# Designing an antibody Fv against ribosomal protein eS6

The surface this antibody covers is a patch of strands and adjoining loops, where exposed backbone lies among charged, polar and hydrophobic side chains. It belongs to small ribosomal subunit protein eS6 from *Thermoplasma volcanium*.

Target sequence: MANSLAIIADPKTGKTYKREIPSERMSSLIGRKIGEEVDGVFFDLVGYKMKITGGSSVDGFAMRPDLQTQGKKQILVKYTSGYRGKNGIRKRITARGSIIGSDITQINLKITQYGPTPIEEKKDDQQA

Starting Fv: VH: EVQLVQSGAEVKKPGSSVKVSCKASGGTLSNFGISWVRQAPGQGLEWMGVIITILGTANYAQKFQGRVTITADESTSTAYMELSSLRSEDTAVYYCARRSDDSSALYYWGQGTLVTVSS VL: NFMLTQPHSVSESPGKTVTISCTRSSGNIRGSFVQWYQQRPGSAPTTVIYEDDNRPSGVPDRFSGSIDSSSNSASLTISGLKTEDEADYYCQSSDDYKRVMVFGGGTKLTVL

Computed backbone of the complex, before any changes:
Amino acid sequence: MANSLAIIADPKTGKTYKREIPSERMSSLIGRKIGEEVDGVFFDLVGYKMKITGGSSVDGFAMRPDLQTQGKKQILVKYTSGYRGKNGIRKRITARGSIIGSDITQINLKITQYGPTPIEEKKDDQQA
Amino acid sequence: EVQLVQSGAEVKKPGSSVKVSCKASGGTLSNFGISWVRQAPGQGLEWMGVIITILGTANYAQKFQGRVTITADESTSTAYMELSSLRSEDTAVYYCARRSDDSSALYYWGQGTLVTVSS
Amino acid sequence: NFMLTQPHSVSESPGKTVTISCTRSSGNIRGSFVQWYQQRPGSAPTTVIYEDDNRPSGVPDRFSGSIDSSSNSASLTISGLKTEDEADYYCQSSDDYKRVMVFGGGTKLTVL
Repeated sequence: MANSLAIIADPKTGKTYKREIPSERMSSLIGRKIGEEVDGVFFDLVGYKMKITGGSSVDGFAMRPDLQTQGKKQILVKYTSGYRGKNGIRKRITARGSIIGSDITQINLKITQYGPTPIEEKKDDQQA
Repeated sequence: EVQLVQSGAEVKKPGSSVKVSCKASGGTLSNFGISWVRQAPGQGLEWMGVIITILGTANYAQKFQGRVTITADESTSTAYMELSSLRSEDTAVYYCARRSDDSSALYYWGQGTLVTVSS
Repeated sequence: NFMLTQPHSVSESPGKTVTISCTRSSGNIRGSFVQWYQQRPGSAPTTVIYEDDNRPSGVPDRFSGSIDSSSNSASLTISGLKTEDEADYYCQSSDDYKRVMVFGGGTKLTVL
């Protein structure tokens, strides 16, 4: 299993931190879902806690918090264009569920509890 | 209407490298994976790897690990596949492909690039 | 990785029905979507079935896909065969653990 990428948002500063998730640590995240809090130790951030807010699959499907499944699933959606009125047309689209699987290459998190050591900024980190 | 346009055919000697380009136009490409698939003469389709352009990293088929490098330049909407240490069995048509917006199937295909490896 | 095994060739007369099988060697066929591609000589592949049993716009309804969990296989069925259906057909699925795609060996369809 290839490495995955964590995008960690700091709501106090507006900064984001990119951290690579080694495959061995990724296996401990499989089965967790959007909304679940995880220990910052997975990212060498002792004392921190973070909430999973989203993610992306290897083929670029964003995880949906409202779909309680692992992997990709076809769902039937009702598409309407604003004020043009209703239509009865339903469309099958592919969506990625909220439960982390091995196909997830990017995991989005936000800090919910801060540890004793400030997060060290790295070259790839960005200000939101 | 996404279109994928690849660089032209190449003739290479054994032991050299080739770099094939795949330029996207007519849609949003940057958030989608670009796969590379090759086909030797008279043979089937063989998946080589994919790059997720927003991550800048690639996943490769085990067979090509160590010989293939897939990259992307988001500013030009172009993906690249470089295959090193070429052998005669690397003679093939090389395709780039992207999924549709709504499904996981490889829907948009480039026209293919013939790479011929001969002495 | 797993393999997808297809018959090397199939043939059938115009107006008849053909079924092309795609058997997954390990892991559950329903664990990932199966796609089907058509390729005519000198052309890039085109999608005829996506995500097990769906047709893209413009693909005739005589093309259908199915999954058989008991044989761990997928099938492409083409009814009312036309000479224009003569092509190579590939199934494709994914290995989510290794994050790779896998193509079947391909099936040459001849319409006699």

Every structure and outcome here is computed, and none comes from measurement. H: and L: mark the binder's heavy and light chains, while target residues have no prefix. Numbering runs sequentially along each chain. Each trial alters the best design so far, called the template, and is compared with it.

## H:p.Ser103Gly and L:p.Ser94Asp

What follows from replacing a serine in both CDR-H3 and CDR-L3?

The pair ranks far worse and is dropped. In the template, H:Ser103 only grazes Phe61 and Thr94, and L:Ser94 has no regular partner. The mutant cannot be placed reliably on the target, which those sparse contacts do not explain.

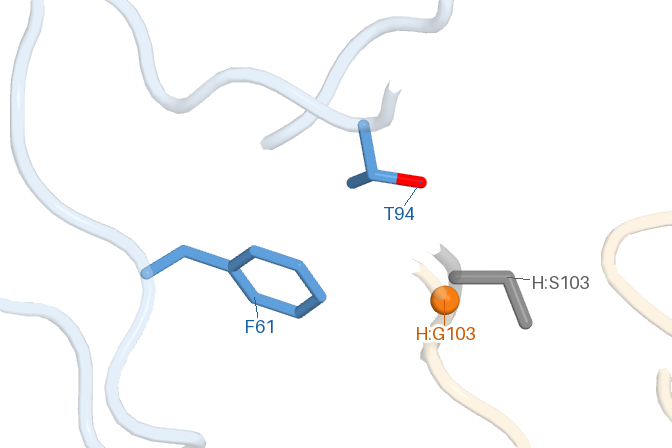
H:p.Ser103Gly near Phe61 and Thr94, with the old side chain gray, the new one orange and target residues blue. Only one of the repeated predictions is pictured each time, with dashes for its possible hydrogen bonds; the text counts only contacts that most of the models share.

## H:p.Asp102Ser

How does serine compare with aspartate in CDR-H3?

It is expected to hurt, so aspartate stays. H:Asp102 forms a salt bridge with Lys91, rests against Ile93 and hydrogen-bonds through its backbone to Thr94. Serine could keep the backbone bonds, so the lost charge plausibly explains the mutant's uncertain pose.

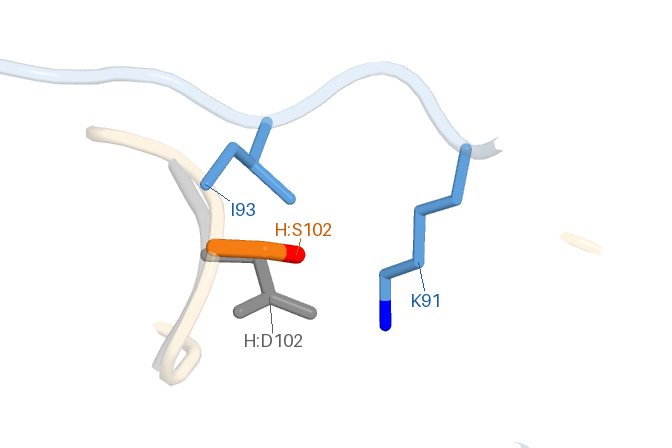
H:p.Asp102Ser beside target Lys91 and Ile93.

## H:p.Asn31Tyr and L:p.Arg99Tyr

What do tyrosines do in CDR-H1 and CDR-L3?

They rank far worse together, and the template stands. H:Asn31 only brushes Gly60, but L:Arg99 hydrogen-bonds to Ser4 and the backbone of Ala2, Asn3, Ser102 and Ile104. Tyrosine cannot match arginine's spread of donors, which may be why no dependable pose emerges, though neither mutation is isolated.

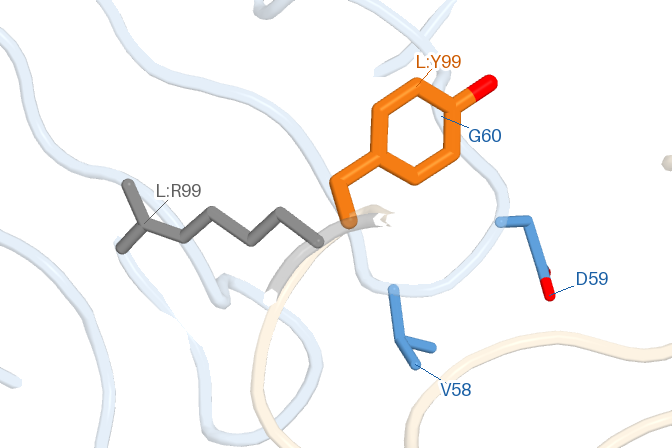
L:p.Arg99Tyr with target Val58, Asp59 and Gly60, the old binder overlaid on the new pose.

## L:p.Phe33Ala, L:p.Asp53Ser and L:p.Lys98His

How does a mutation in each light-chain CDR fare?

The set ranks worse and is discarded. L:Phe33 lies against Lys72, whereas L:Asp53 and L:Lys98 make no consistent contact. Alanine removes the ring, but the new pose is unreliable and the cause remains open.

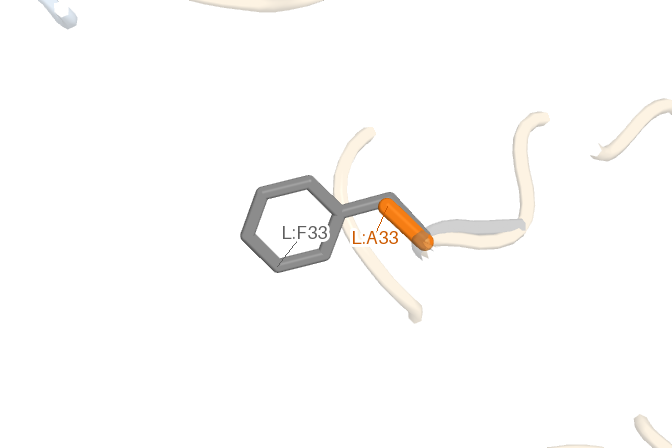
L:p.Phe33Ala, the old binder overlaid on the new pose, with no target residue near enough to draw.

## H:p.Asp102Ser and L:p.Asn54Arg

What if the CDR-H3 serine comes with an arginine in CDR-L2?

This is expected to hurt greatly, and neither is kept. The mutations remove Lys91's acidic partner and the amide that hydrogen-bonds to Arg92, leaving placement uncertain. The drop exceeds that for H:p.Asp102Ser alone, perhaps because L:Arg54 repels Arg92.

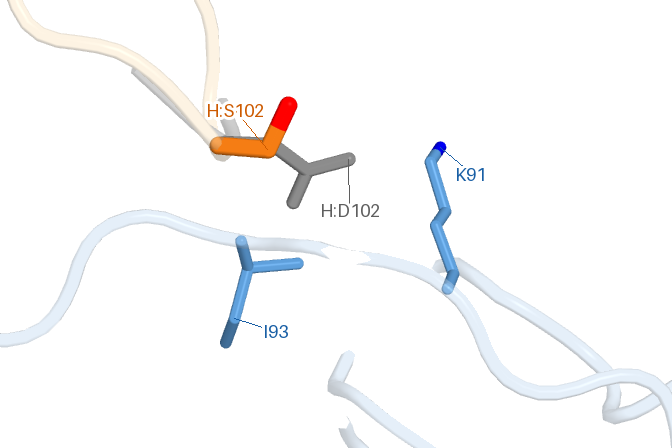
H:p.Asp102Ser with target Lys91 and Ile93.

## H:p.Ser103Arg, H:p.Leu106Ala and L:p.Arg99Lys

How do two CDR-H3 mutations combine with a lysine in CDR-L3?

They rank far worse and are set aside. H:Ser103 touches the target lightly and H:Leu106 has no steady contact. Lysine keeps the charge of L:Arg99 but lacks its branched hydrogen-bonding group, while H:Arg103 may crowd Phe61. Without a trustworthy pose, both explanations are tentative.

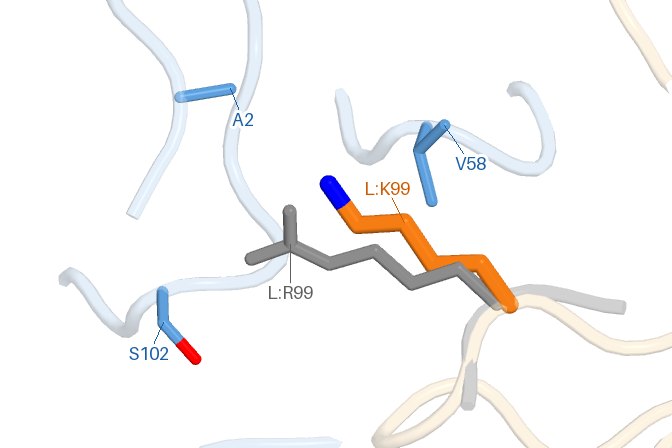
L:p.Arg99Lys with target Ala2, Val58 and Ser102, the old binder overlaid on the new pose.

## H:p.Leu55Tyr

What does exchanging leucine for tyrosine do in CDR-H2?

It is expected to help and enters the template. H:Leu55 packs against Gln106, and tyrosine keeps that contact while reaching Ile7. Nearby, H:Thr57 gains packing with Thr105. The larger ring probably covers this partly hydrophobic surface more fully.

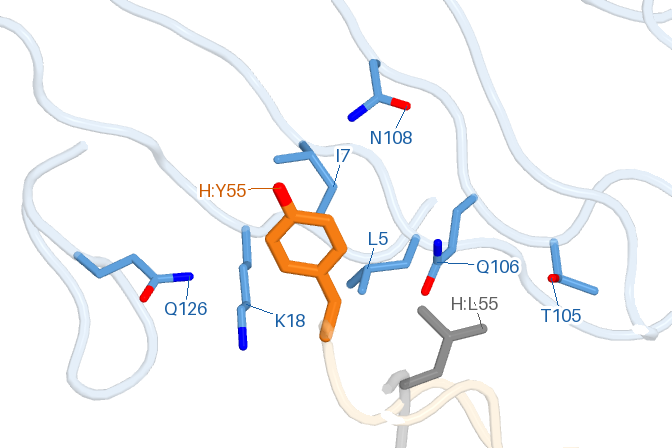
H:p.Leu55Tyr among target residues including Leu5, Ile7, Thr105 and Gln106.

## H:p.Gly33Asn and H:p.Ser103Gln

What comes of placing amides in CDR-H1 and CDR-H3?

The result ranks far worse, leaving the template unchanged. H:Gly33 sits beside Asp59 and Gly60, and H:Ser103 beside Phe61 and Thr94. The mutant's pose is unresolved, possibly because one or both sites lack room for a larger side chain.

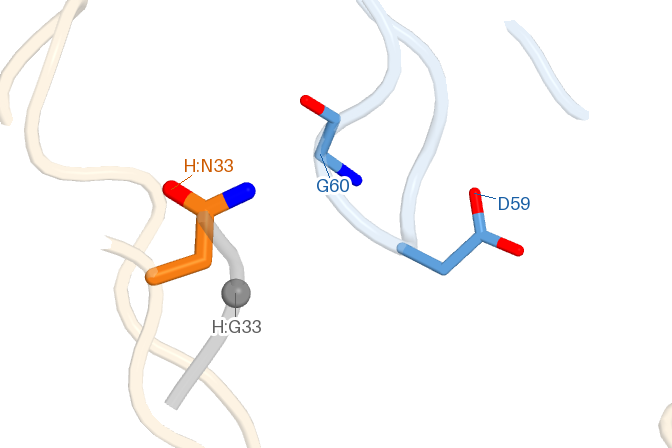
H:p.Gly33Asn beside target Asp59 and Gly60.

## L:p.Tyr97Phe

What happens when this CDR-L3 ring has no hydroxyl?

The design ranks better and becomes the template. Packing shifts from Ser102 to Met1, while H:Thr57 loses its contact with Thr105. The less polar ring may suit methionine's hydrophobic side chain.

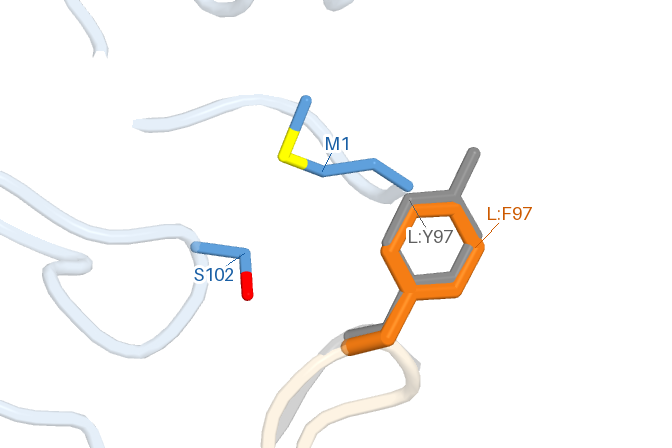
L:p.Tyr97Phe with target Met1 and Ser102.

## H:p.Ile34Val and H:p.Ser103Gly

How do smaller residues fare in CDR-H1 and CDR-H3?

Together they are expected to hurt badly and are not retained. H:Ile34 has no stable target contact, and H:Ser103 merely skims Phe61 and Thr94, so contacts do not explain the uncertain pose. Glycine might loosen the loop that presents H:Asp102.

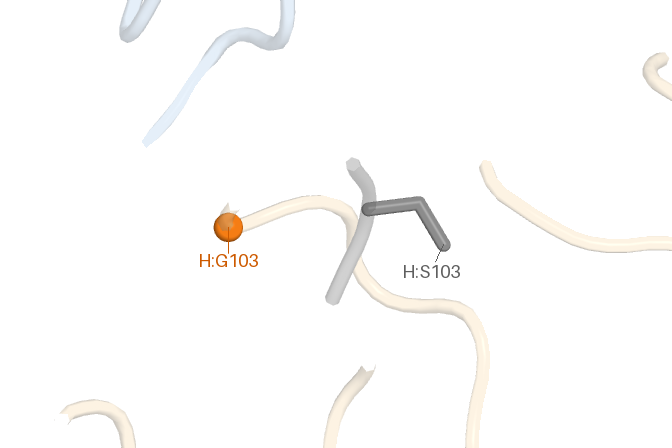
H:p.Ser103Gly, the old binder overlaid on the new pose, with no target residue within drawing range.

## L:p.Ser94Asp and L:p.Met101Lys

What is the effect of adding opposite charges to CDR-L3?

The pair ranks better, and both carry forward. Neither original residue engages the target steadily. Now L:Asp94 forms a salt bridge with Lys72, despite lying near the like-charged Asp59, which L:Lys101 just touches. The lysine may offset that repulsion, but the credit cannot be divided. Elsewhere, H:Asn31 gains a hydrogen bond to Gly60, H:Gly33 loses its backbone bond to Asp59, and H:Tyr55 leaves Ile7.

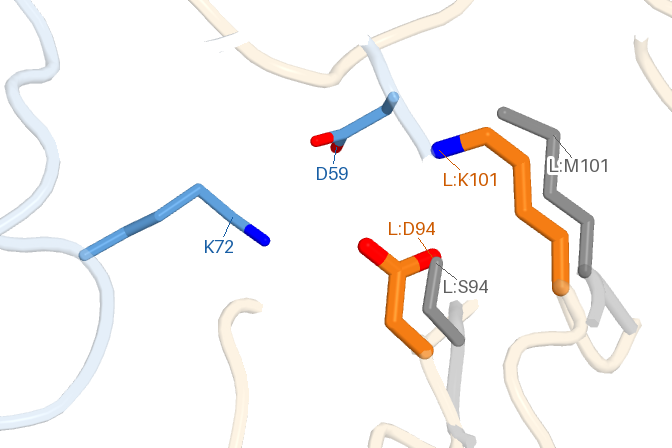
L:p.Ser94Asp and L:p.Met101Lys with target Asp59 and Lys72.

## L:p.Asn28Asp and L:p.Phe33Ala

How does CDR-L1 respond to an aspartate and an alanine?

The combination is expected to help and joins the template. Position L:28 has no regular contact before or after. Alanine gives up the ring's packing against Lys72, Lys73 and Gln74, yet Lys72 gains a hydrogen bond with H:Ser104 and a salt bridge with L:Asp96. Removing the ring may let Lys72 reach these polar partners, though that mutation is not tested alone. H:Gly33 also regains its bond to Asp59, while H:Asn31 loses its bond to Gly60.

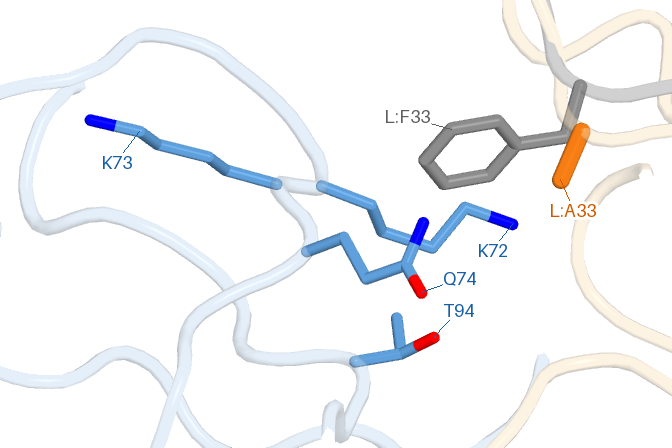
L:p.Phe33Ala with target Lys72, Lys73, Gln74 and Thr94.

## H:p.Leu29Phe, H:p.Ser103Gly and L:p.Phe97Tyr

What if tyrosine returns to CDR-L3 alongside mutations in CDR-H1 and CDR-H3?

This trial ranks far worse and is dropped. Position H:29 still lacks a steady partner, H:Gly103 keeps serine's faint contacts, and L:Tyr97 meets Met1 and Ser102 more fully than phenylalanine does. However, Asp59 loses its bond to H:Gly33 and its packing with H:Arg99, and Lys72 loses its bond to H:Ser104. A glycine-induced shift in CDR-H3 could be responsible.

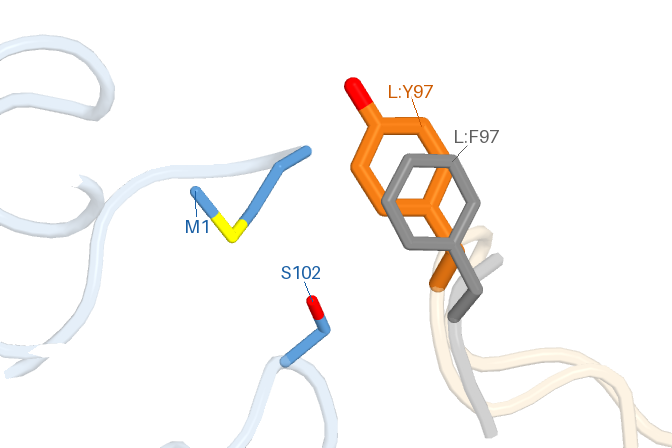
L:p.Phe97Tyr with target Met1 and Ser102.

## H:p.Ile34Val, L:p.Phe97Tyr and L:p.Val100Thr

How does that tyrosine fare with valine in CDR-H1 and threonine in CDR-L3?

The design ranks slightly better, so all three are kept. Positions H:34 and L:100 make no lasting contact in either form. L:Phe97 grazes Met1 and Ser102, and tyrosine only Ser102. H:Asn31 recovers its bond to Gly60, which may account for the small gain but cannot be traced to one mutation.

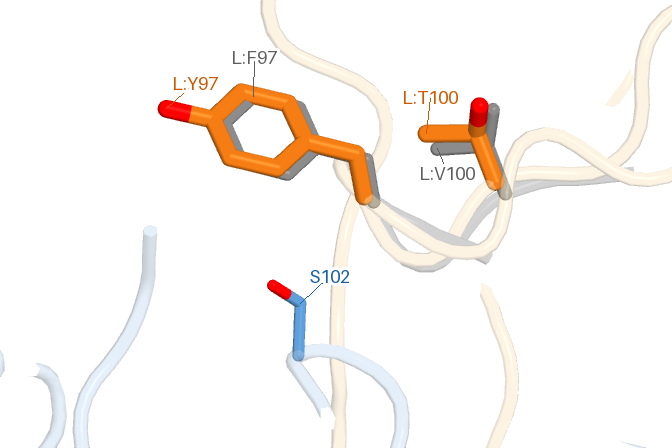
L:p.Phe97Tyr and L:p.Val100Thr with target Ser102.

## L:p.Asn54Arg and L:p.Lys101Met

What follows when a positive charge moves from CDR-L3 to CDR-L2?

The move is expected to hurt severely, and the template stands. By now L:Asn54 hydrogen-bonds to Gln74, and L:Lys101 forms a salt bridge with Asp59. Methionine cannot form that bridge, and arginine may fit poorly near the basic strand. Either could explain the lack of a reliable pose.

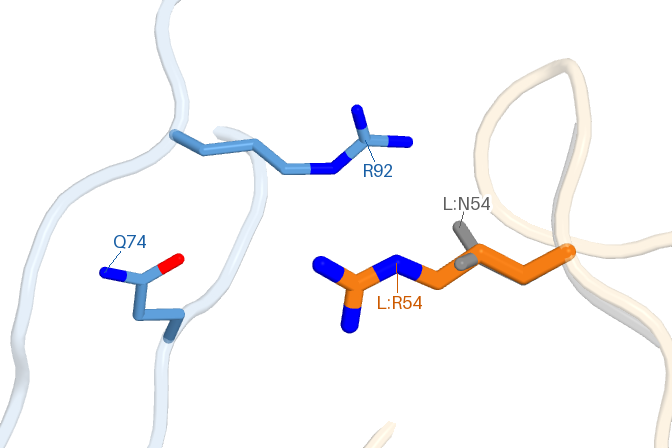
L:p.Asn54Arg with target Gln74 and Arg92, the old binder overlaid on the new pose.

## The resulting design

The best design overall: VH: EVQLVQSGAEVKKPGSSVKVSCKASGGTLSNFGVSWVRQAPGQGLEWMGVIITIYGTANYAQKFQGRVTITADESTSTAYMELSSLRSEDTAVYYCARRSDDSSALYYWGQGTLVTVSS VL: NFMLTQPHSVSESPGKTVTISCTRSSGDIRGSAVQWYQQRPGSAPTTVIYEDDNRPSGVPDRFSGSIDSSSNSASLTISGLKTEDEADYYCQSDDDYKRTKVFGGGTKLTVL

It carries H:p.Ile34Val, H:p.Leu55Tyr, L:p.Asn28Asp, L:p.Phe33Ala, L:p.Ser94Asp, L:p.Val100Thr and L:p.Met101Lys. It ranks far better than the start, and its interface is predicted with confidence.

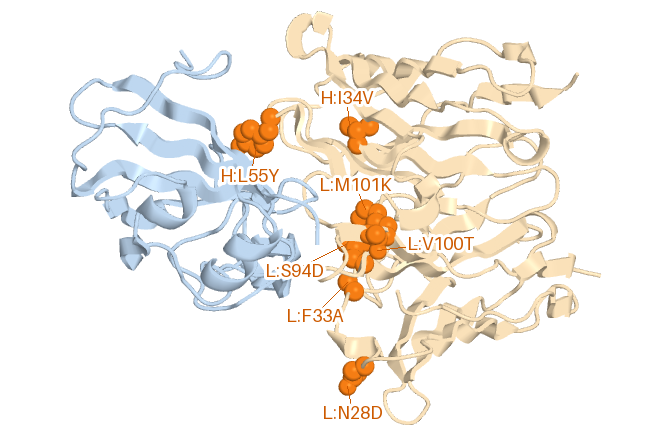
The final complex, with the target pale blue, the binder pale orange and side chains that differ from the start as orange spheres.

## What this target wants from a binder

The predictions favor matched charges: H:Asp102 for Lys91, L:Asp94 and L:Asp96 for Lys72, and L:Lys101 for Asp59. With those light-chain acids present, a small residue at L:33 appears suitable.

They also favor donors for exposed backbone. L:Arg99 ties the target's N-terminus to the Ser102 loop, while H:Arg99, H:Asn31 and H:Gly33 engage Asp59 and Gly60. Polar L:Glu51 and L:Asn54 pair with Thr94 and Gln74. Tyrosine is preferred over leucine at H:55, against Gln106, while both tyrosine and phenylalanine at L:97 appear in improved designs.

The predictions disfavor serine at H:102 and, with less certain attribution, arginine at L:54 or replacement of L:Arg99. H:Ser103 also seems worth keeping despite its faint contacts: every design that shrinks or enlarges it ranks far worse, although it is never mutated alone.